# Supplementary Note: A Three-Helix Minibinder on the Loop, Strand and Helix Face of a Glyoxalase

The most distinctive residue of this site is a tyrosine in an exposed loop. It is followed directly by a proline, and two aspartates lie just before it in the sequence. The target is a glyoxalase from the Terrabacteria group, and the sequence used may be one domain of it. The binder is a 70-residue minibinder. Every structure and every verdict on binding below comes from computation; none of it has been measured.

Target sequence: MNPQLNAIGLVTTDLAASLSFYRLLGLDIPADAEDYPHVEATAGGIRVMWDTVEVVESFSGKWTPPTGSHRVALAFDCGTAAQVDAAWARFVAAGHGGTAPFDAPWGQRYASLVDPDGNAVDLFAPLPG

Starting binder sequence: DEINELYRKLVIVLMDPEVNRAGAKEAYKLLKFLRRNEGEPDSEEYRAAMERAKELLEELVEEYRRRASQ

In silico complex, binder last:
């Protein structure tokens, strides 16, 4: 049996800000999650884990924030092009941003966000027809 | 260090959805206090918090182990 992707781990310097961001994507994050230094939720059958820097340092020693361009993006299928635009508007209303929705040459309505820790989070849906 | 060991125990029990959440929340508050005050490890308040954190996390880990063995 081949290994299967089971979890994505996010290290955060501001757990409350990160959880607030990911709740806008509809993840089932517990209402009291900010009271703990390790938080888990599920997105599309994949575990998403948030760890504070203190947690990471307890296992691995000094943690240094990354710099430069992102190397990984989390992409969320919004279902329809209209739903991409609606999700984008909710993120903008909450003070987030990135690249506004556009019709991409690869056949998607596509937008990019940056989470509070600088991670890329993309919203997409197939374009009709 | 000793605080790191306790943090690792807290993370392990938090992977269990049946964890005593109130107990885990109290443990986290104690660990934050200990980290902030580790410059004065001989104070009575620091020593009491360390002893309480160890007791609480021992209970949480034992509860986790009992559920895992069933």
């Amino acid at each position: 049996m081949n290994p299967q992707l089971n979890a994505i781990g996010l290290v955060t310097t501001d757990l409350a800000a990160s959880l607030s961001f990911y709740r806008l994507l509809g993840l089932d994050i517990p209402a009291d999650a900010e009271d703990y230094p390790h938080v888990e939720a599920t997105a599309g059958g994949i575990r998403v884990m948030w760890d504070t820097v203190e947690v990471v340092e307890s296992f691995s020693g000094k943690w240094t924030p990354p710099t430069g361009s992102h190397r990984v993006a989390l992409a969320f299928d919004c279902g329809t092009a209209a739903q991409v635009d609606a999700a984008w508007a909710r993120f903008v209303a909450a003070g987030h941003g990135g690249t506004a929705p556009f019709d991409a040459p690869w056949g998607q309505r596509y937008a990019s966000l940056v989470d509070p820790d600088g991670n890329a989070v993309d919203l997409f849906a197939p374009l009709p027809g | 260090d000793e605080i790191n060991e306790l943090y690792r125990k807290l993370v392990i029990v938090l992977m269990d959805p049946e964890v005593n959440r109130a107990g885990a929340k109290e443990a986290y508050k104690l660990l934050k206090f200990l980290r902030r005050n580790e410059g004065e490890p001989d104070s009575e308040e620091y020593r009491a918090a360390m002893e309480r954190a160890k007791e609480l996390l021992e209970e949480l880990v034992e509860e986790y182990r009992r559920r895992a063995s069933q």

The tyrosine is target Y36, with P37 after it and D32 and D35 before it. Beside this loop lie strand residues H38 and E40 and a helix carrying E54, V55, E57, S58 and F59. Binder helices 1 and 2 cover the site, while helix 3 has no steady contact with it. Each candidate is compared with the parent sequence, meaning the best design so far, which is at first the starting binder.

## Helices 1 and 2 over E54, Y36 and P37

The first candidate combines Y7H, M15S and R35H. In the parent sequence, Y7 on helix 1 packs against target E54, M15 on the same helix packs against H38, and R35 on helix 2 only grazes E54. Predicted outcome: a large loss of affinity, so the parent sequence stands. H7 and S15 keep only faint contacts, and H35 has none that lasts. Smaller side chains at 7 and 15 probably cover less of the target, but the three effects cannot be separated.

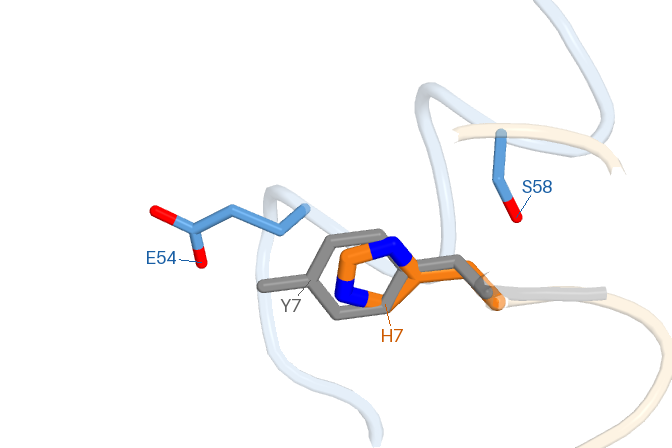
Close-up of Y7H near target E54 and S58, with the old side chain in gray, the new one in orange and the target's residues in blue. The close-ups each come from a single predicted structure, whose polar contacts are dashed; only those that persist from model to model count as bonds in the text.

The next candidate is Y28F. Y28, on helix 2, packs on D35, Y36 and P37, and the edit removes only its hydroxyl. Evaluated for its effect on binding, Y28F gets an unfavorable call from the model, and the tyrosine is kept. F28 still packs on the same three residues, though M15 loses its packing on H38. The likely reason is that a purely nonpolar ring suits this partly polar, acidic spot less well.

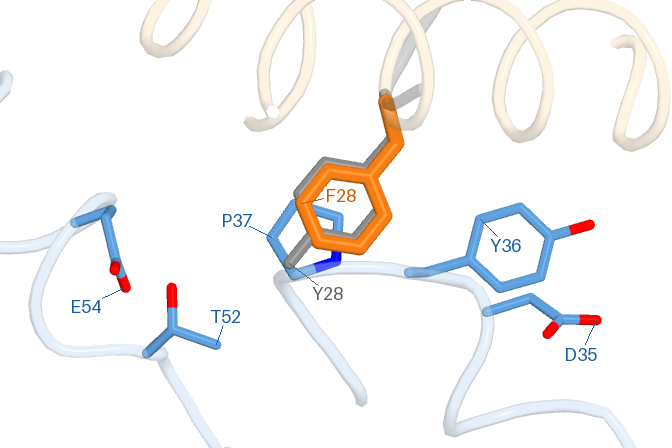
Close-up of Y28F beside target D35, Y36 and P37.

A triple candidate follows: R8N, R21Y and Y28L. R8 on helix 1 packs on S58 and F59, and its side chain hydrogen-bonds to the backbone of S58. R21, at the start of helix 2, forms a salt bridge with D32, packs on Y36 and hydrogen-bonds to it through its own backbone. Y28 makes the contacts already described. According to the prediction, the triple edit makes the binder much worse at holding the target, and it is dropped. The model gives no reliable placement for the new side chains, so their contacts cannot be read. Losing the positive charge that faces D32 is a plausible contributor, but only one of several.

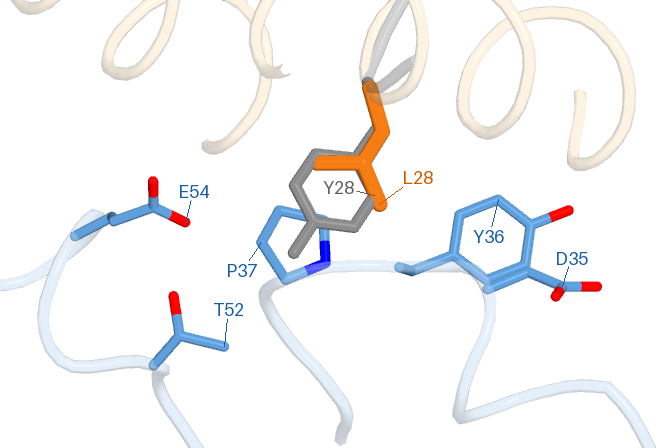
Close-up of Y28L, laid onto the earlier design's pose, near target D35, Y36 and P37.

Y28L is then tried alone, replacing the aromatic ring over D35, Y36 and P37 with a smaller, wholly nonpolar chain. Binding-wise, the variant is predicted to be severely impaired, and the parent sequence does not change. Again the placement is too uncertain to yield contacts. Because leucine lacks both the ring and the polar group of tyrosine, the result suggests that greasiness alone does not serve at this position.

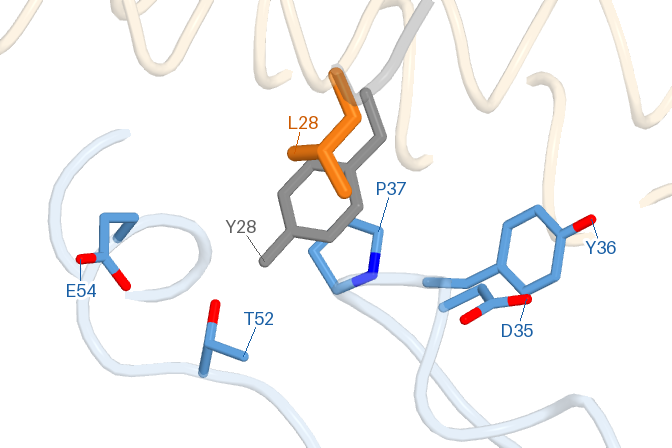
Close-up of Y28L as a single edit, near target D35, Y36 and P37.

L10A trims a helix 1 leucine that packs on P37. The binding outlook is likely negative, by a plain margin, and L10 stays. A10 has no steady contact with the target, and M15 again loses its packing on H38. Alanine is probably too short to fill the space against the proline.

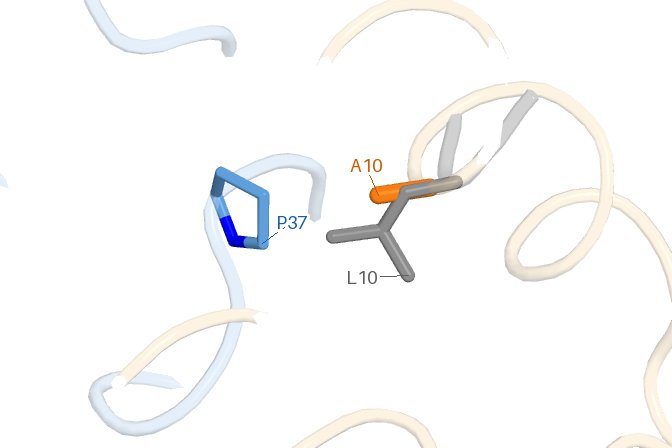
Close-up of L10A facing target P37.

## The S58 and F59 end of helix 1

This candidate joins R8F, V11M and L14V, all on helix 1. R8 packs on S58 and F59 and hydrogen-bonds to the S58 backbone; V11 packs on H38, V55 and F59; L14 packs on Y36, P37 and H38. The model expects this variant to bind the target worse, so none of the three edits is carried forward. F8 keeps its packing but not its hydrogen bond, M11 no longer packs on H38, and V14 just grazes P37 and H38. N4 gains a hydrogen bond to the S58 backbone, which evidently does not compensate. The shorter valine may leave a gap, though the combination hides each edit's share.

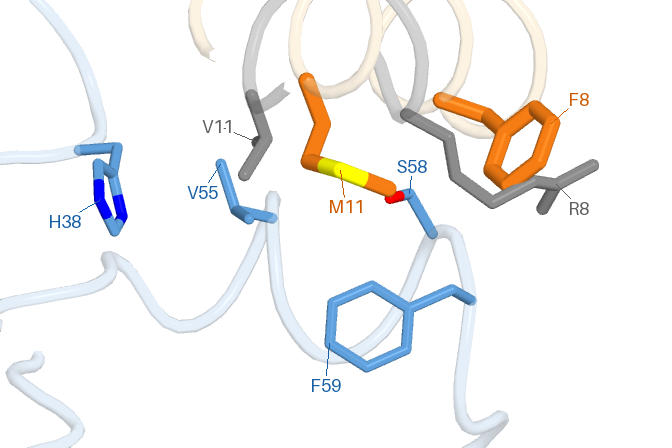
Close-up of V11M and R8F near target H38, V55, S58 and F59.

Another triple candidate carries R8Q, Y28H and A48T. R8 and Y28 have the contacts given above, while A48, on helix 3, has no steady contact. Predicted outcome: a gain of affinity. All three edits are carried forward, and the parent sequence now has Q8, H28 and T48. Q8 keeps both the packing on S58 and F59 and the hydrogen bond to the S58 backbone. H28 packs on Y36 and P37 and adds a hydrogen bond to the backbone of D35, and Y7 now packs on P37 as well. Histidine offers a ring and a polar group together, which plausibly suits this spot, but no single edit can be given the credit.

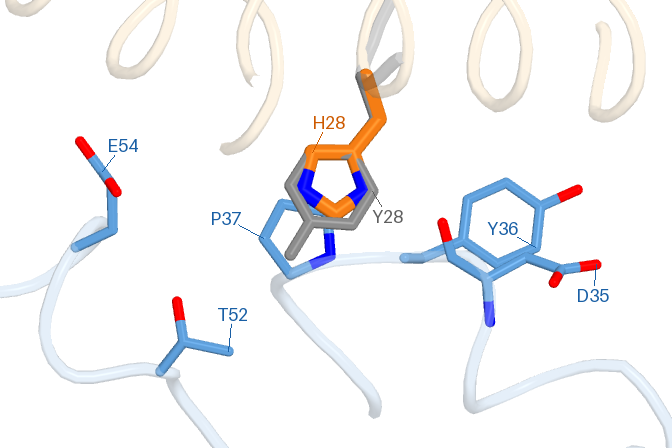
Close-up of Y28H near target D35, Y36 and P37.

## Position 14 against Y36, P37 and H38

L14M swaps one nonpolar side chain for another where L14 packs on Y36, P37 and H38. Evaluated for its effect on binding, the edit draws a strongly unfavorable call from the model, and leucine remains. M14 packs only on Y36, and the salt bridge between binder R35 and target E54 disappears. Methionine is about as greasy as leucine, so the shape of the side chain probably matters here.

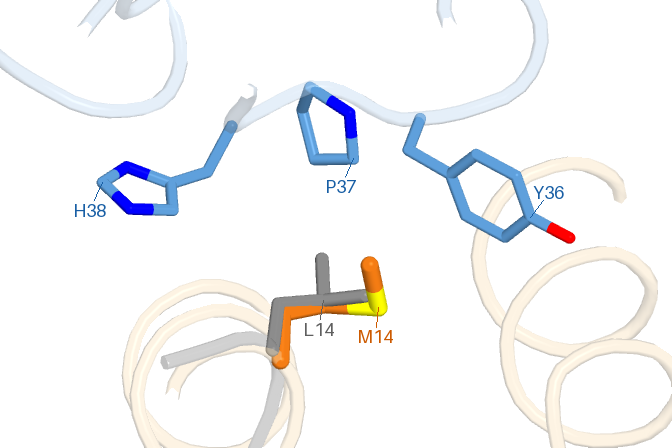
Close-up of L14M near target Y36, P37 and H38.

L14Y puts a large aromatic side chain in the same place. According to the prediction, it makes the binder much worse at holding the target, and L14 is retained. The modelled position of Y14 is too uncertain to interpret, but a ring this bulky may simply not fit where leucine does.

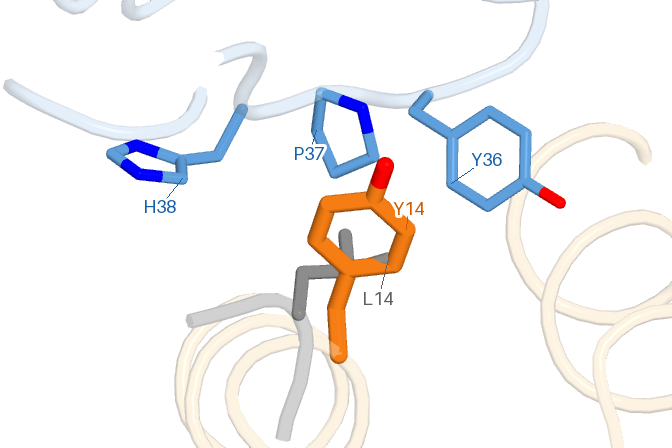
Close-up of L14Y near target Y36, P37 and H38.

## The strand residues H38 and E40

M15S is now tried alone in the current parent sequence, where M15 only brushes against H38 and E40. Binding-wise, the variant is predicted to be improved, and S15 joins the parent sequence. S15 touches the same two residues just as lightly, so the contacts do not explain the gain.

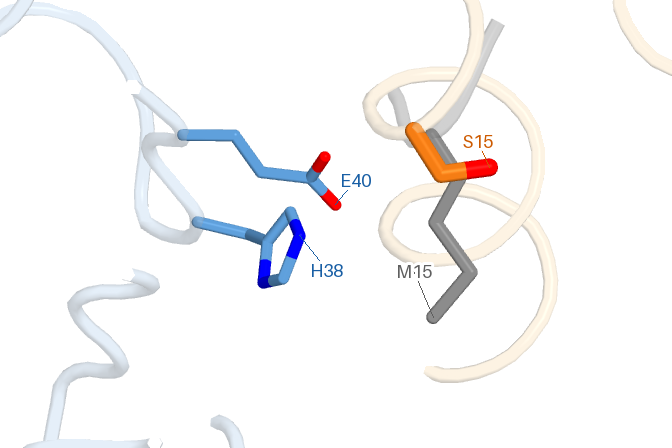
Close-up of M15S near target H38 and E40.

## The acidic loop and the outer helix

The next candidate combines K25R, L30N and V61M. K25, on helix 2, packs on D35 and Y36 and forms a salt bridge with D35; L30 on helix 2 and V61 on helix 3 have no steady contact. The binding outlook is likely neutral, and the parent sequence is kept. R25 holds the D35 salt bridge and adds one with D32 and a hydrogen bond to Y36, while N30 and M61 stay clear of the target. Keeping the positive charge probably preserves what matters, yet the extra contacts bring no predicted benefit.

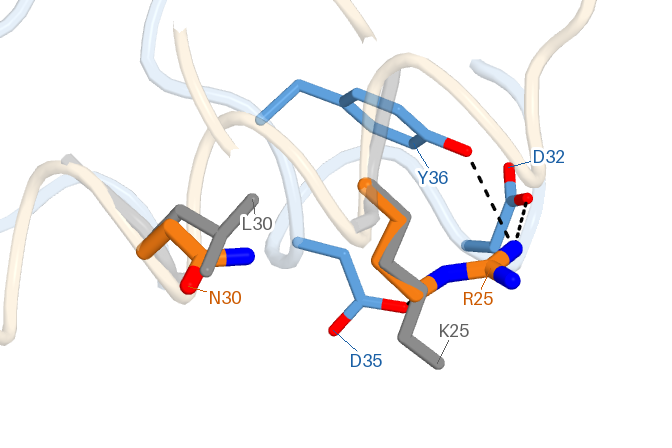
Close-up of K25R and L30N near target D32, D35 and Y36.

K54R exchanges one positive side chain for another on helix 3, where K54 has no steady contact. The model expects the variant to bind about the same, and K54 stays. R54 does not reach the target either, which fits the neutral result.

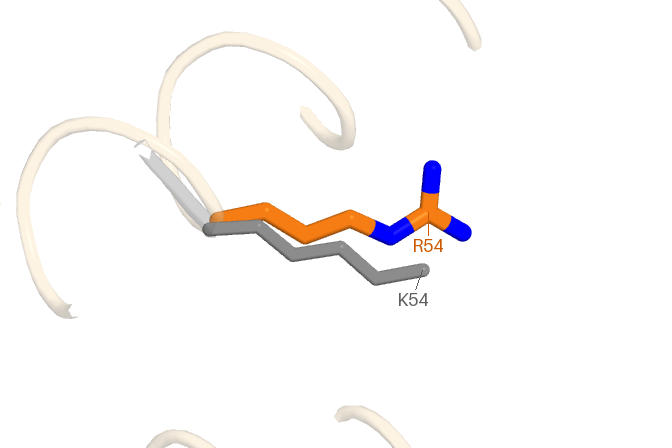
Close-up of K54R, with no target residue close enough to be drawn.

R47Q, E63D and A68R are also on helix 3, and none of the original residues has a steady contact. Predicted outcome: no real change in affinity, so the edits are not adopted. Their replacements are equally remote from the target, and changes of charge here seem to matter little.

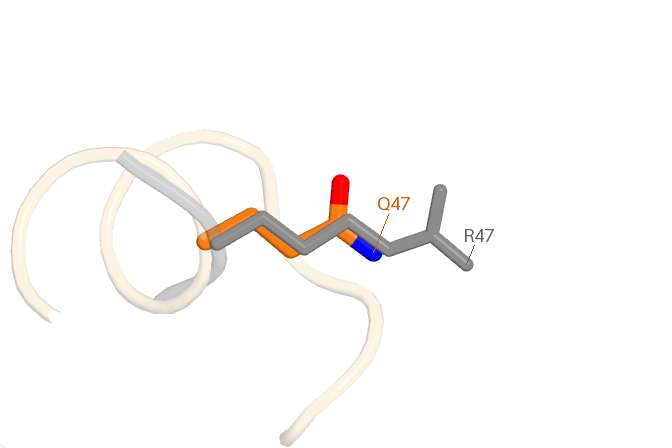
Close-up of R47Q, with no target residue close enough to be drawn.

N20D adds a negative charge in the loop before helix 2, at a residue without steady contact. The computed call is neutral, and N20 is kept. D20 makes no steady contact, in keeping with that call.

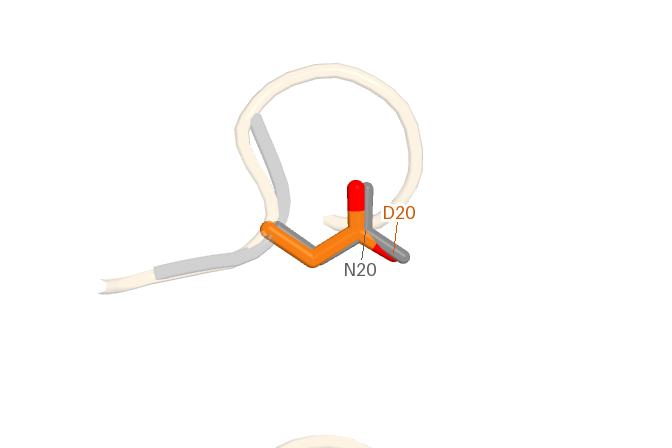
Close-up of N20D, with no target residue close enough to be drawn.

## Helix 1 and its neighbors on helix 2

This candidate joins N4Y, Q8K and A24G. N4 packs on S58, Q8 packs on S58 and F59 and hydrogen-bonds to the S58 backbone, and A24 on helix 2 packs on Y36. According to the prediction, the binder becomes much worse at holding the target, and all three edits are rejected. No dependable placement emerges for the new residues. Glycine tends to loosen helices, which may contribute, but the edits cannot be told apart.

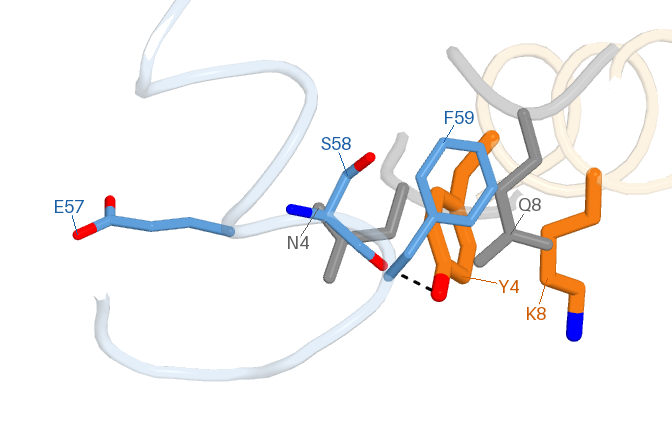
Close-up of N4Y and Q8K near target E57, S58 and F59.

L14N puts a polar side chain of roughly leucine's size against Y36, P37 and H38. Binding-wise, the variant is predicted to be severely impaired, and L14 stays. Its contacts cannot be read with confidence, but polarity is a likely fault where leucine packs on a ring and a proline.

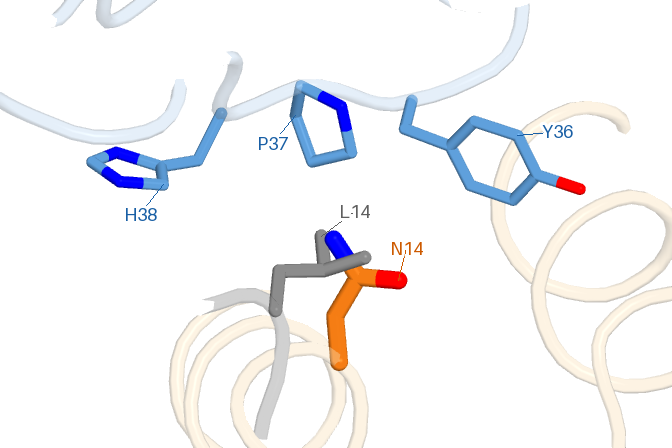
Close-up of L14N near target Y36, P37 and H38.

V11F, S15R and K25W come together. V11 packs on H38, V55 and F59, S15 lightly touches H38 and E40, and K25 pairs with D35 while packing on D35 and Y36. The binding outlook is strongly negative, and the parent sequence is unchanged. F11 keeps the contacts of V11. R15 gains packing on H38 and a salt bridge with E40 but sits close to target R47, which is also positive. W25 still packs on D35 and Y36 but loses the salt bridge, and so does R35 with E54. The lost charge pairing is a reasonable suspect, though not an isolated one.

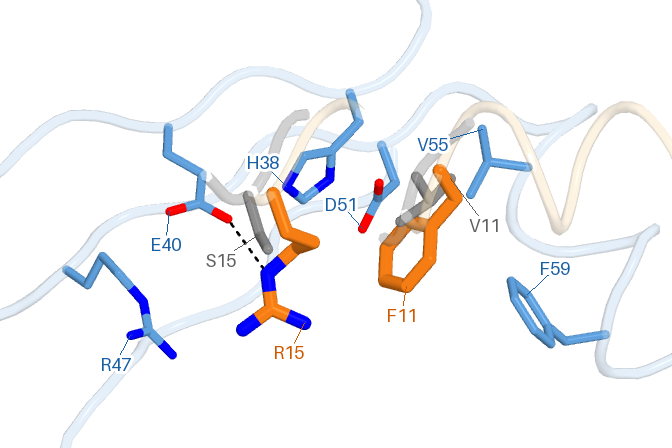
Close-up of V11F and S15R near target H38, E40, R47, V55 and F59.

The overall best design is therefore the starting binder with R8Q, M15S, Y28H and A48T, and it is predicted to bind better than the start.

Final binder sequence: DEINELYQKLVIVLSDPEVNRAGAKEAHKLLKFLRRNEGEPDSEEYRTAMERAKELLEELVEEYRRRASQ

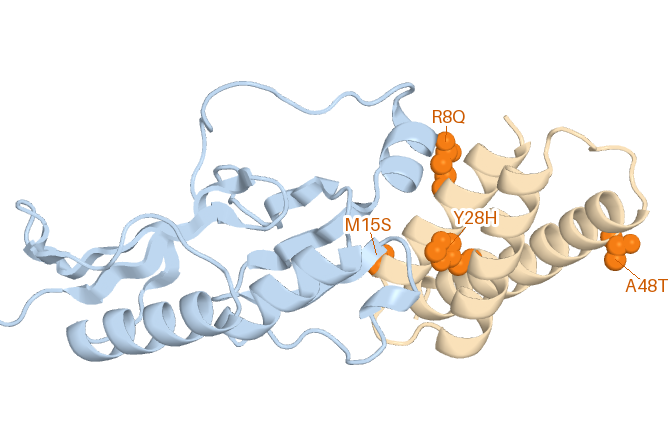
The whole final complex, with the target in pale blue, the binder in pale orange and the side chains that differ from the start as orange spheres.

## What this target wants from a binder

The predictions favor a nonpolar ridge on helix 1 facing the loop and strand. Leucine at 14 is the clearest requirement: methionine, tyrosine and asparagine each fail there alone, and valine fails in company. Leucine at 10 is favored over alanine against P37, and valine at 11 has only been challenged within combinations.

On helix 2, position 28 appears to want a ring that also carries a polar group. Phenylalanine and leucine each do worse than tyrosine, while histidine appears in a favorable trio. The acidic loop favors positive charge: R21 pairs with D32, and K25, or arginine in its place, pairs with D35. Replacing either charge coincides with large predicted losses, but always alongside other edits.

Near S58, glutamine at 8 can pack and hydrogen-bond to the target's backbone, and its evidence is likewise shared. Serine at 15 is favored on its own in the later parent sequence, for reasons the contacts do not show. The predictions advise against reshaping position 14, removing the polar group at 28, or counting on added contacts alone to improve binding. The edits tried on helix 3 away from the target mostly look neutral, so they offer little leverage on binding.